Design review: a nanobody against a Rotaria ADP-ribosyltransferase

Target, NAD(P)(+)--arginine ADP-ribosyltransferase from Rotaria sp. Silwood1, possibly a single domain: MSSKVNPRLASAPIGQEPLQFLKAIKGYEKEPIVSLEQVCEPLHGILDELNENIQIAKMNCTRPSDGLTQDESAAIHIYTMEWDESESSLYAKLNRILRAPERRLLKPWFRYLKLFLTALYKLPSVDCQLWRGVKEDLSHLYPKGEFRIWWSFSSCTTALDVLQRPNFIGKSGTRTLFSIEGSKCGKNISRHSYYQHEDEILLLPGTYLQAQRN

Starting nanobody: QVQLVESGGGSVQAGGSLRLSCAASGSTLSKYLMAWFRQAPGKGREGVAVIGGLAFYDDAVKGRFTISQDNAKNTLYLQMNSLKPEDTAMYYCAAADKGLGVFGWTDDLVYKYWGQGTQVTVSS

Backbone model:
């Protein structure tokens, strides 16, 4: 049985991040913290197989670590799960909308975002010695000294050797590797992720970066 | 653990200016994402401005308010120009882990440390 790789690390959509400044979003912070089923109700018209994947996530998160409730841990877990097509997965659709200038398209996601972000905020922040990569040349978008903002959730790893495996981005061919440094910059989601082996660190939307070198 | 104390509030006529200060002790501001929040009577607490390398503003204050910090003095500032009666509120200084991205900067759950607030009143 071939093992599936974490697509957020292997096929990171870094090249799809807009260069333009996106407007802040208001309103999601007022949503109540309720069950995963309830926060996903507005998403049934957007996501296929949602009931099945909610059940899987909750079954996998019955005794969550880090002081999270089952619903909070499951909100992280379902974010990391892969639907039959990668573009149909929750993470893929959410991150595409987060990169879009039409911020009102996030409204059906507000209840899920409140639960998901609340769960992430409860996790301890980790110092950044992180890697992220993509199989394309993005160096022209990151000139030294300029700021860039990653508007979607960004998956990183502490383990460069994970990215260098052939089924991730490998060691040869066109690629861009980002070495990300900073204090308290990300959240280790490994204990709540479908992909527990990859030391996945999640950077939250609106992470700003300043290029220090090529 | 950082402690935050706001000052510089007061009463001013519409069109006037005020400069709020937030003195930090116990830790350095450079370790944090620093923000100003405000709470008007009968409303929830809302984000005004945030700084953590770049500055971001609520649309209602963009172009009128400027957030800045002086790391040598360990002090956060909010320069408020062209004040309007709707700017009347209690203003709070807040700190969060620096790397937490600016998408959710308006969510007060992000911020671990808060000052006690300083009142700003803008009359017509």
């Amino acid at each position: 049985m071939s093992s599936k790789v974490n697509p957020r690390l292997a096929s990171a959509p870094i090249g799809q991040e807009p260069l333009q400044f996106l407007k802040a979003i208001k309103g999601y912070e007022k949503e109540p913290i309720v069950s995963l089923e309830q926060v996903c109700e507005p998403l049934h018209g957007i996501l296929d197989e949602l009931n099945e994947n909610i059940q899987i996530a909750k079954m996998n998160c019955t005794r969550p670590s880090d002081g999270l409730t089952q619903d909070e841990s499951a909100a992280i877990h379902i974010y990391t799960m892969e639907w039959d097509e990668s573009e149909s997965s929750l993470y893929a659709k959410l991150n595409r909308i987060l990169r879009a200038p039409e911020r009102r398209l996030l409204k059906p996601w507000f209840r899920y975002l409140k639960l998901f972000l609340t769960a992430l905020y409860k996790l301890p922040s980790v110092d950044c010695q992180l890697w992220r990569g993509v199989k394309e040349d993005l160096s022209h978008l990151y000139p030294k000294g300029e700021f860039r903002i990653w508007w979607s959730f960004s998956s990183c790893t502490t383990a460069l050797d994970v990215l260098q495996r052939p089924n991730f981005i490998g060691k040869s061919g066109t690629r861009t590797l980002f070495s990300i440094e900073g204090s308290k910059c990300g959240k280790n989601i490994s204990r709540h992720s479908y992909y527990q082996h990859e030391d996945e660190i999640l950077l939250l939307p609106g992470t700003y970066l300043q290029a220090q070198r090529n | 653990q950082v402690q935050l104390v706001e000052s510089g509030g007061g009463s001013v006529q519409a069109g006037g200016s005020l400069r709020l200060s937030c003195a930090a002790s116990g830790s350095t501001l450079s370790k944090y994402l620093m923000a100003w929040f405000r709470q008007a009577p009968g409303k929830g607490r809302e984000g005004v401005a945030v700084i953590g390398g770049l500055a971001f503003y609520d649309d209602a204050v963009k172009g009128r308010f400027t957030i800045s910090q002086d790391n040598a003095k360990n002090t956060l500032y909010l320069q408020m120009n062209s004040l309007k009666p709707e700017d009347t509120a209690m203003y709070y200084c807040a700190a969060a882990d620096k790397g937490l991205g600016v998408f959710g900067w308006t969510d007060d759950l992000v911020y671990k440390y808060w000052g006690q607030g300083t009142q700003v009143t803008v009359s017509s």

All structures and binding effects here come from computation, not experiment. Numbering runs sequentially along each chain, not by an antibody scheme.

The site combines the target's F21–E29 stretch, helical residues including L98, K114 and Y121, loop residues S125, K184 and P205, and strand residues I149 and G206–Y208. The binder's CDR3 makes most of the starting contacts, including backbone hydrogen bonds to target K184, P205 and G206. CDR2 rests on target F21, F147 and I149, while binder E46 and D58 form salt bridges with target K26. Each mutant is made from, and compared with, the best design so far, called the reference.

1. G104A, in CDR3, is predicted to be about binding-neutral. The glycine only grazes target Y28 and Y121. Alanine's methyl rests against Y28, apparently too small an addition to matter here, and the reference stays.

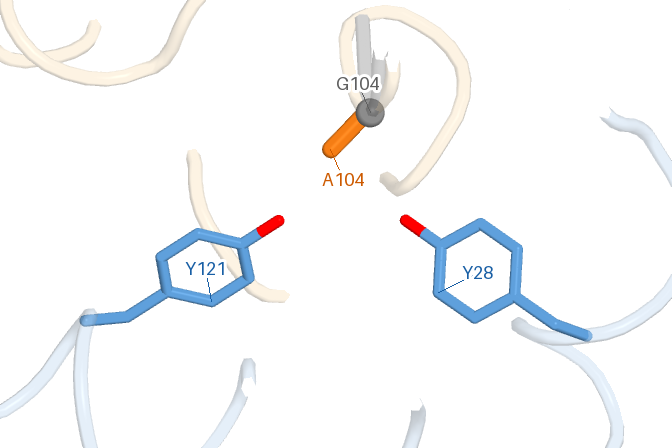
G104A near target Y28 and Y121, with the old side chain gray, the new one orange and target residues blue. The close-ups each come from a single predicted structure, whose polar contacts are dashed; the text counts only contacts that most of the models share.

2. G53S, in CDR2, leaves modelled binding much the same. Serine packs against target F147 and Y208, where glycine only brushed Y208, but binder F56 loses target I149. The changes may cancel, and G53 stays.

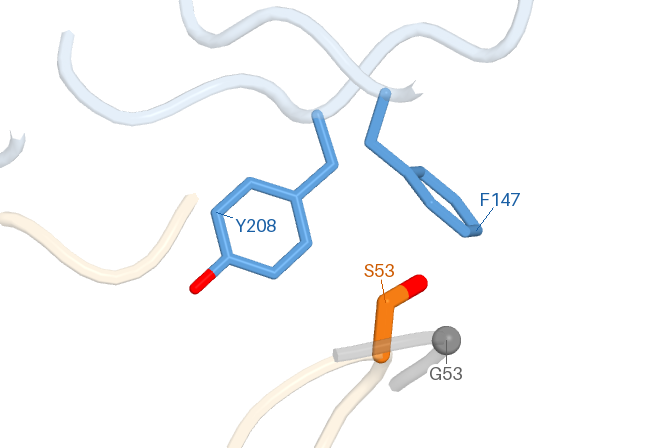
G53S beside target F147 and Y208.

3. With L54P in CDR2, the binder is expected to hold the target with roughly unchanged strength. Leucine lies against target F147 and proline against Y208. Swapping one aromatic partner for another seems an even trade, and L54 stays.

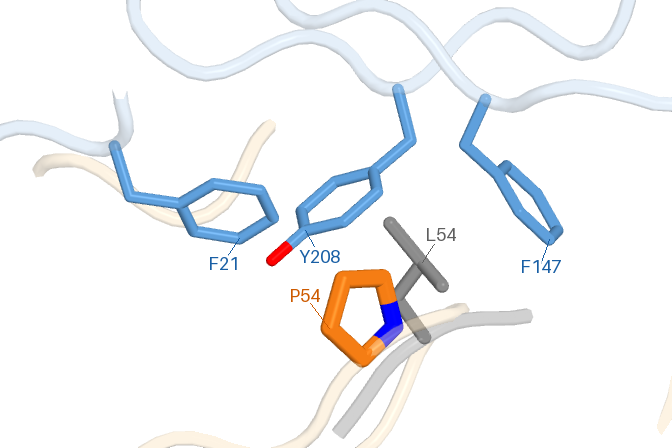
L54P among target F21, F147 and Y208.

4. The CDR3 replacement T106Y improves predicted binding. Threonine hardly reaches target I25 and E29, whereas tyrosine packs against K26 and E29. A broad ring with a polar tip plausibly suits these long, charged side chains, covering their carbon stems. This mutant becomes the reference.

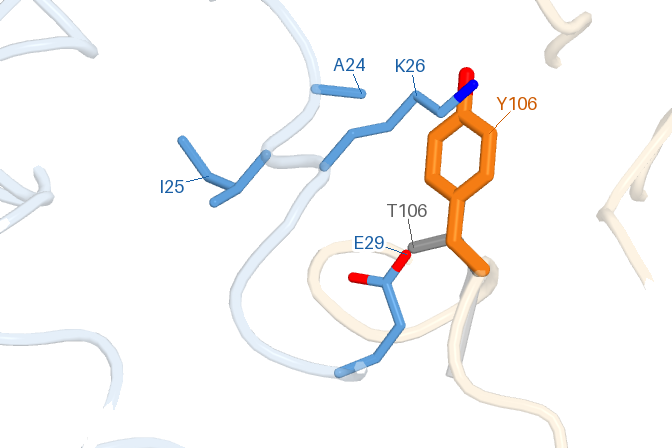
T106Y with target A24, I25, K26 and E29.

5. D97N, in CDR3, is a loss for computed binding. Asparagine keeps the packing against target K184 but drops the hydrogen bond to S125. The two side chains are similar in size, so the likely difference is the carboxylate, a stronger acceptor that also complements a nearby lysine. D97 stays.

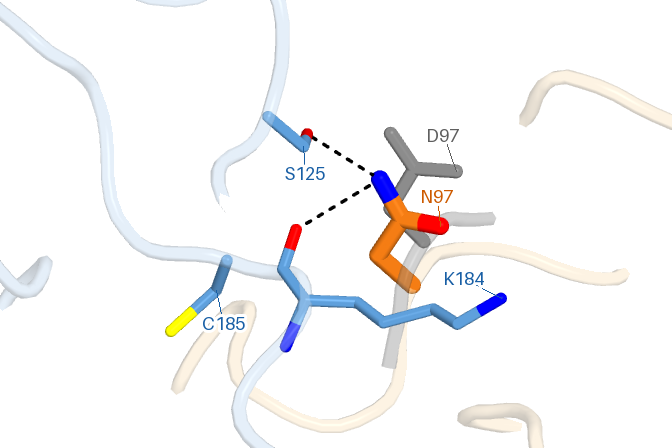
D97N near target S125, K184 and C185.

6. V110P, in CDR3, makes the binder bind better in the prediction. Both residues lie against target Y121, and the new contacts appear elsewhere: binder L100 reaches Y121, V102 reaches target W151, and F103 reaches target L113. Proline restricts the backbone and may settle the loop into a better-fitting shape. The reference now carries Y106 and P110.

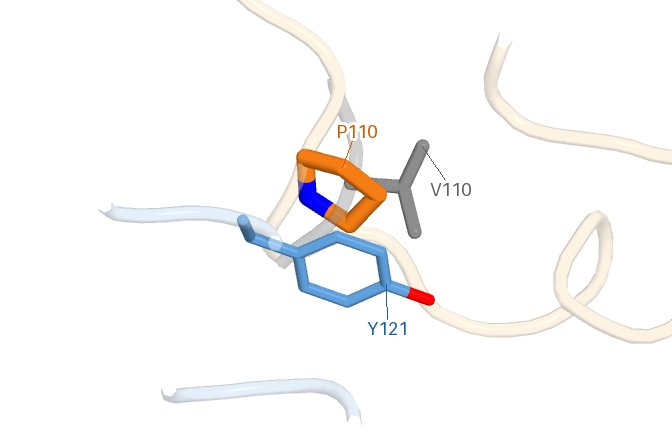
V110P beside target Y121.

7. Bearing F56S in CDR2 with F103L and P110E in CDR3, the binder is predicted to bind far less strongly. In the reference, F56 meets target F21, P110 meets Y121, and F103 lies among target I25, Y28, P205 and several leucines. The mutant cannot be placed reliably, so its contacts are unknown. Shrinking two aromatics and putting a charge beside Y121 could all contribute, and none can be singled out. The reference stays.

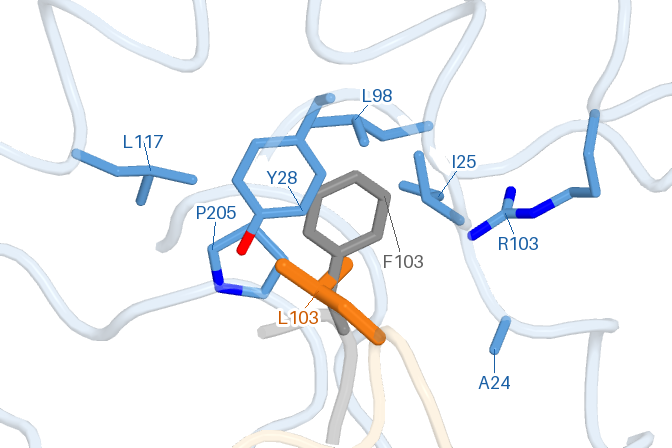
F103L among target I25, Y28, L98, L117 and P205.

8. Together, D97W, D107K and P110S, all in CDR3, sharply reduce predicted binding. No dependable complex emerges. The replacements remove the carboxylate bonded to target S125, the salt bridge to target K114 and the proline at Y121. A lysine facing K114 could be repelled, though that effect is not isolated. None is kept.

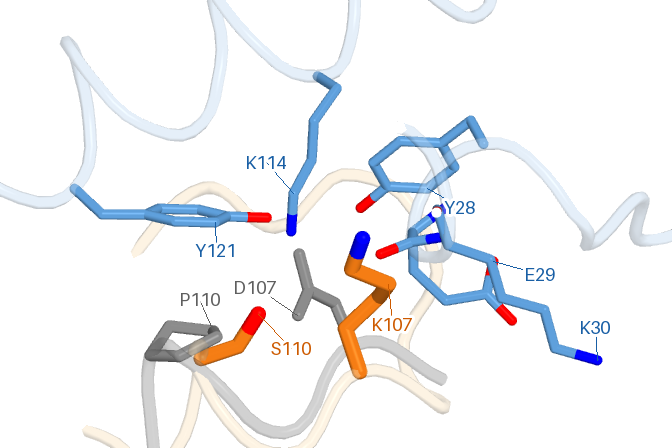
D107K and P110S laid onto the earlier design's pose, near target Y28, E29, K114 and Y121.

9. G104A, now alongside Y106 and P110, is a loss for modelled binding. Alanine again packs against target Y28, which glycine only grazes. Binder D107 gains packing and a hydrogen bond with Y28, while binder F103 loses touch with it. The methyl tolerated earlier may crowd this version of the loop, though the contacts alone do not settle it. G104 stays.

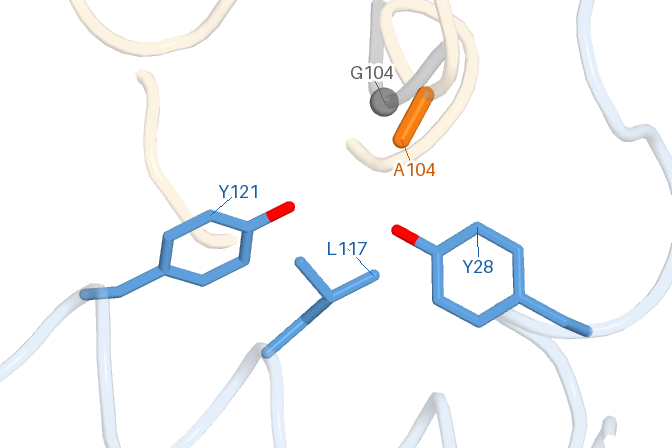
G104A near target Y28, L117 and Y121.

10. L54S in CDR2, with G99Y and G101S in CDR3, makes the binder bind far worse by prediction. No trustworthy pose results. In the reference, L54 lies against target Y208, G99 bonds to the K184 backbone, and G101 skims P205–T207. Side chains in place of these glycines may obstruct the close approach, but lost leucine packing could also contribute. The reference stays.

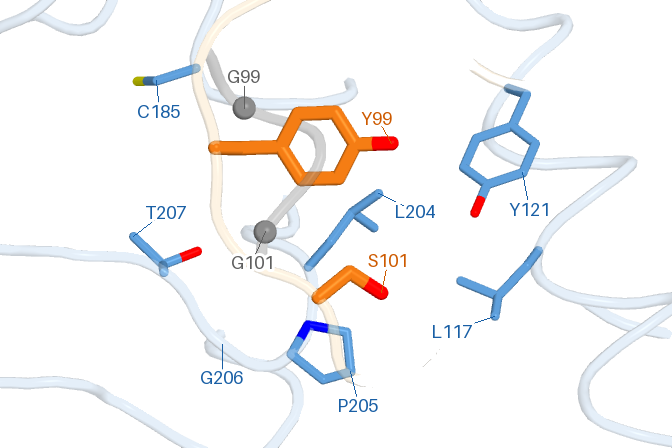
G99Y and G101S laid onto the earlier design's pose, near target Y121, C185 and L204–T207.

11. With Y106L in CDR3, the binder is expected to bind less strongly. In this reference, tyrosine spans target A24 and K26. Leucine retains only K26, and binder V102 loses target W151. As with the original threonine, a smaller side chain seems to cover too little of this surface. Y106 stays.

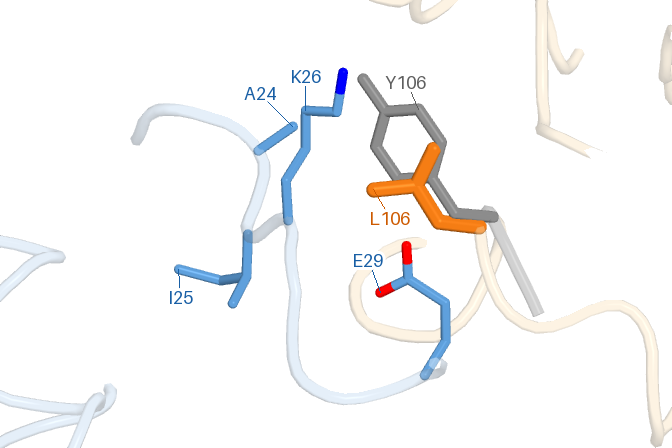
Y106L with target A24, I25, K26 and E29.

12. The CDR3 replacement L100V does essentially nothing to computed binding. Leucine packs against target Y121, while the shorter valine only skirts Y121, L204 and P205. Binder L54 gains a backbone hydrogen bond to target Y208 and F56 reaches target W151, perhaps in compensation. The reference stays.

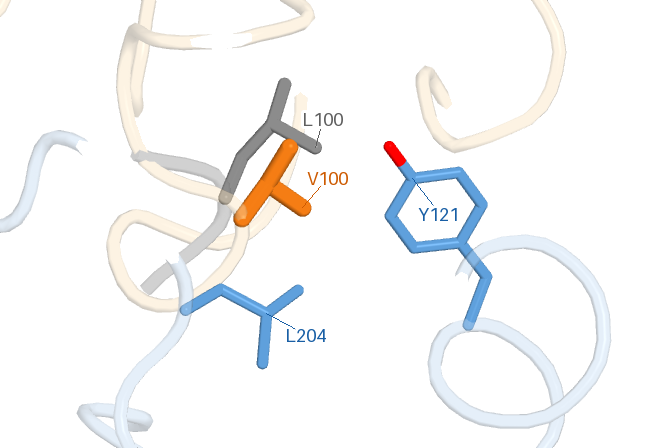
L100V near target Y121 and L204.

13. L54F in CDR2 with G101N in CDR3 is a large loss for predicted binding. Phenylalanine adds target F147 to the Y208 contact, asparagine bonds to the backbone of P205, which glycine only skimmed, and binder D107 engages target Y28. However, binder D97 and G99 lose their hydrogen bonds to target S125 and K184, and L100 leaves Y121. These losses cluster near position 101, suggesting that asparagine displaces the loop, although it is not tested alone. Neither is kept.

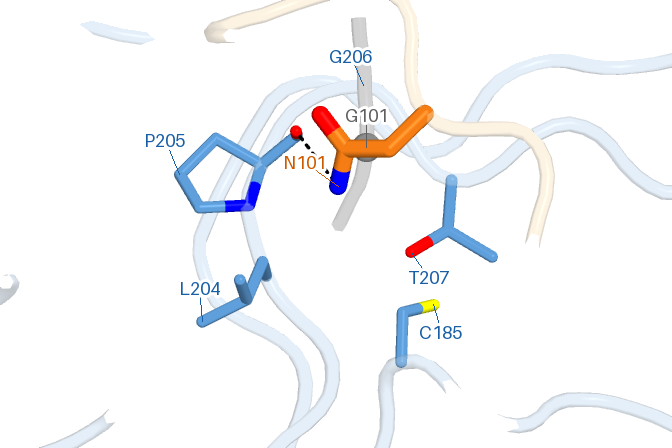
G101N beside target C185 and L204–T207.

14. D97V, in CDR3, makes modelled binding worse. Aspartate engages target S125 and K184, but valine holds no lasting contact. Binder V102 and F103 also lose target W151 and L113. As with asparagine, the S125 bond disappears, which supports a need for the carboxylate. D97 stays.

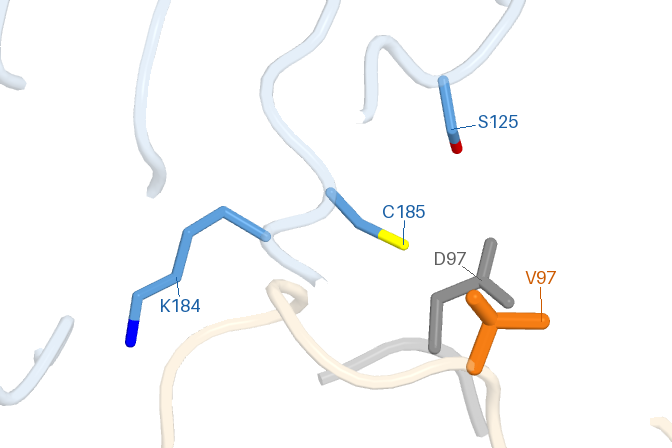
D97V near target S125, K184 and C185.

15. Bearing L54W in CDR2 and F103T in CDR3, the binder is predicted to bind more strongly. Tryptophan keeps target Y208 and adds F21. Threonine gives up phenylalanine's packing against target Y28 and the leucines but retains I25 and P205. Its backbone now bonds to I25 as well as P205, and its hydroxyl bonds to the backbone of P205 and G206. Binder G104 gains a backbone hydrogen bond to target Y28, and F56 reaches W151. Hydrogen bonding may outweigh the lost hydrophobic contact, but tryptophan could equally supply the gain. Both enter the reference.

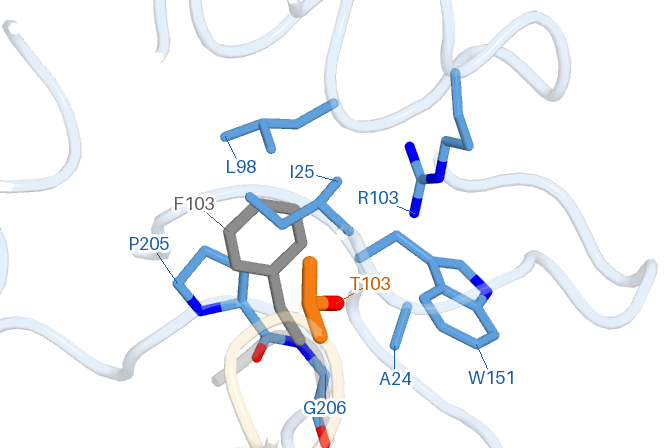
F103T among target A24, I25, L98, W151, P205 and G206.

16. G52N in CDR2 with Y106V in CDR3 greatly reduces expected binding. The complex is too uncertain to read contacts from. Valine probably cannot match tyrosine's reach across target A24 and K26, and asparagine may fit poorly where glycine grazes target Y208. Their effects cannot be separated, and the reference stays.

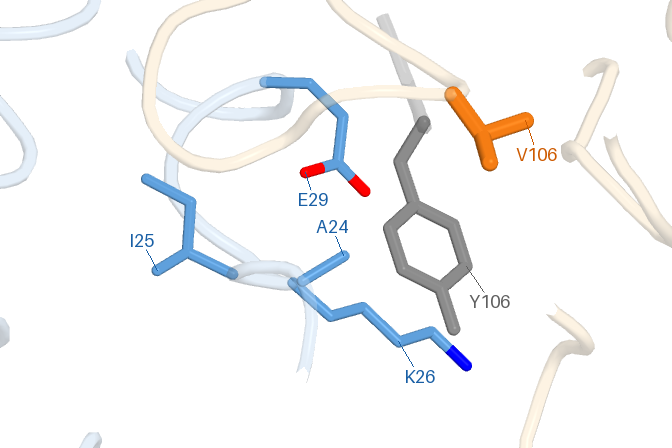
Y106V laid onto the earlier design's pose, with target A24, I25, K26 and E29.

17. G52V and W54M in CDR2, with L100V in CDR3, are a gain for predicted binding. V52 packs against target Y208, which glycine hardly touched. Methionine preserves tryptophan's contacts with F21 and Y208, and V100 still meets Y121. L100V alone was about neutral on an earlier reference, hinting that the CDR2 pair supplies the gain, perhaps through a snugger nonpolar fit. All three are kept.

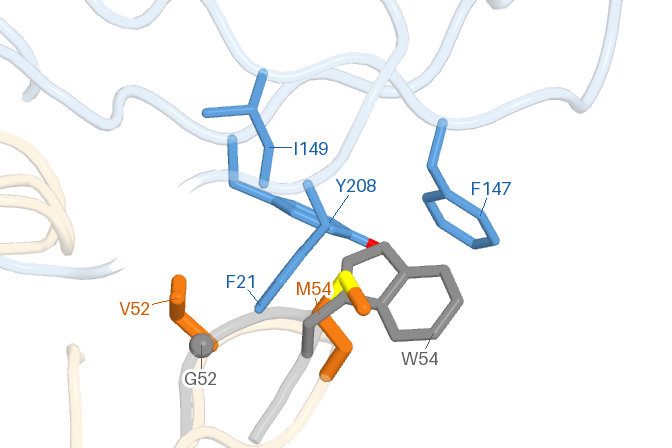
W54M and G52V among target F21, F147, I149 and Y208.

This last mutant is the best overall, with a confidently modelled interface and far better predicted binding than the start. It differs from the start by G52V, L54M, L100V, F103T, T106Y and V110P.

Final nanobody: QVQLVESGGGSVQAGGSLRLSCAASGSTLSKYLMAWFRQAPGKGREGVAVIVGMAFYDDAVKGRFTISQDNAKNTLYLQMNSLKPEDTAMYYCAAADKGVGVTGWYDDLPYKYWGQGTQVTVSS

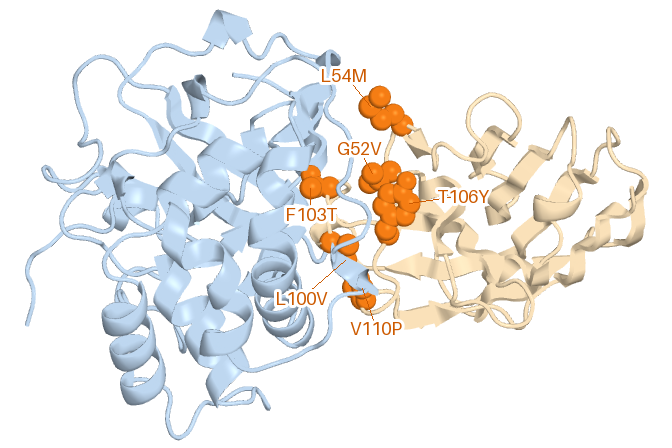
The whole final complex, with the target pale blue, the binder pale orange and side chains that differ from the start as orange spheres.

For this target, the predictions favor a CDR3 that lies close against the target backbone, bonding through binder G99, V102 and T103 to target K184, G206, P205 and I25. The best-supported side chains are aspartate at binder 97 for target S125, tyrosine at 106 across A24, K26 and E29, and proline at 110 against Y121. The best design also keeps binder D58 and D107 paired with target K26 and K114, and aliphatic residues at 100 and 109 against Y121.

Position 103 accommodates either a buried phenylalanine or a hydrogen-bonding threonine. In CDR2, the predictions favor nonpolar side chains at 52, 54 and 56 against target Y208, F21 and I149, though those choices rest on combined replacements. They argue against removing the carboxylate at 97, shrinking 106, or adding a side chain at 104 in the improved loop. On less direct evidence, avoid replacing the glycines at 99 and 101 or reversing the charge at 107.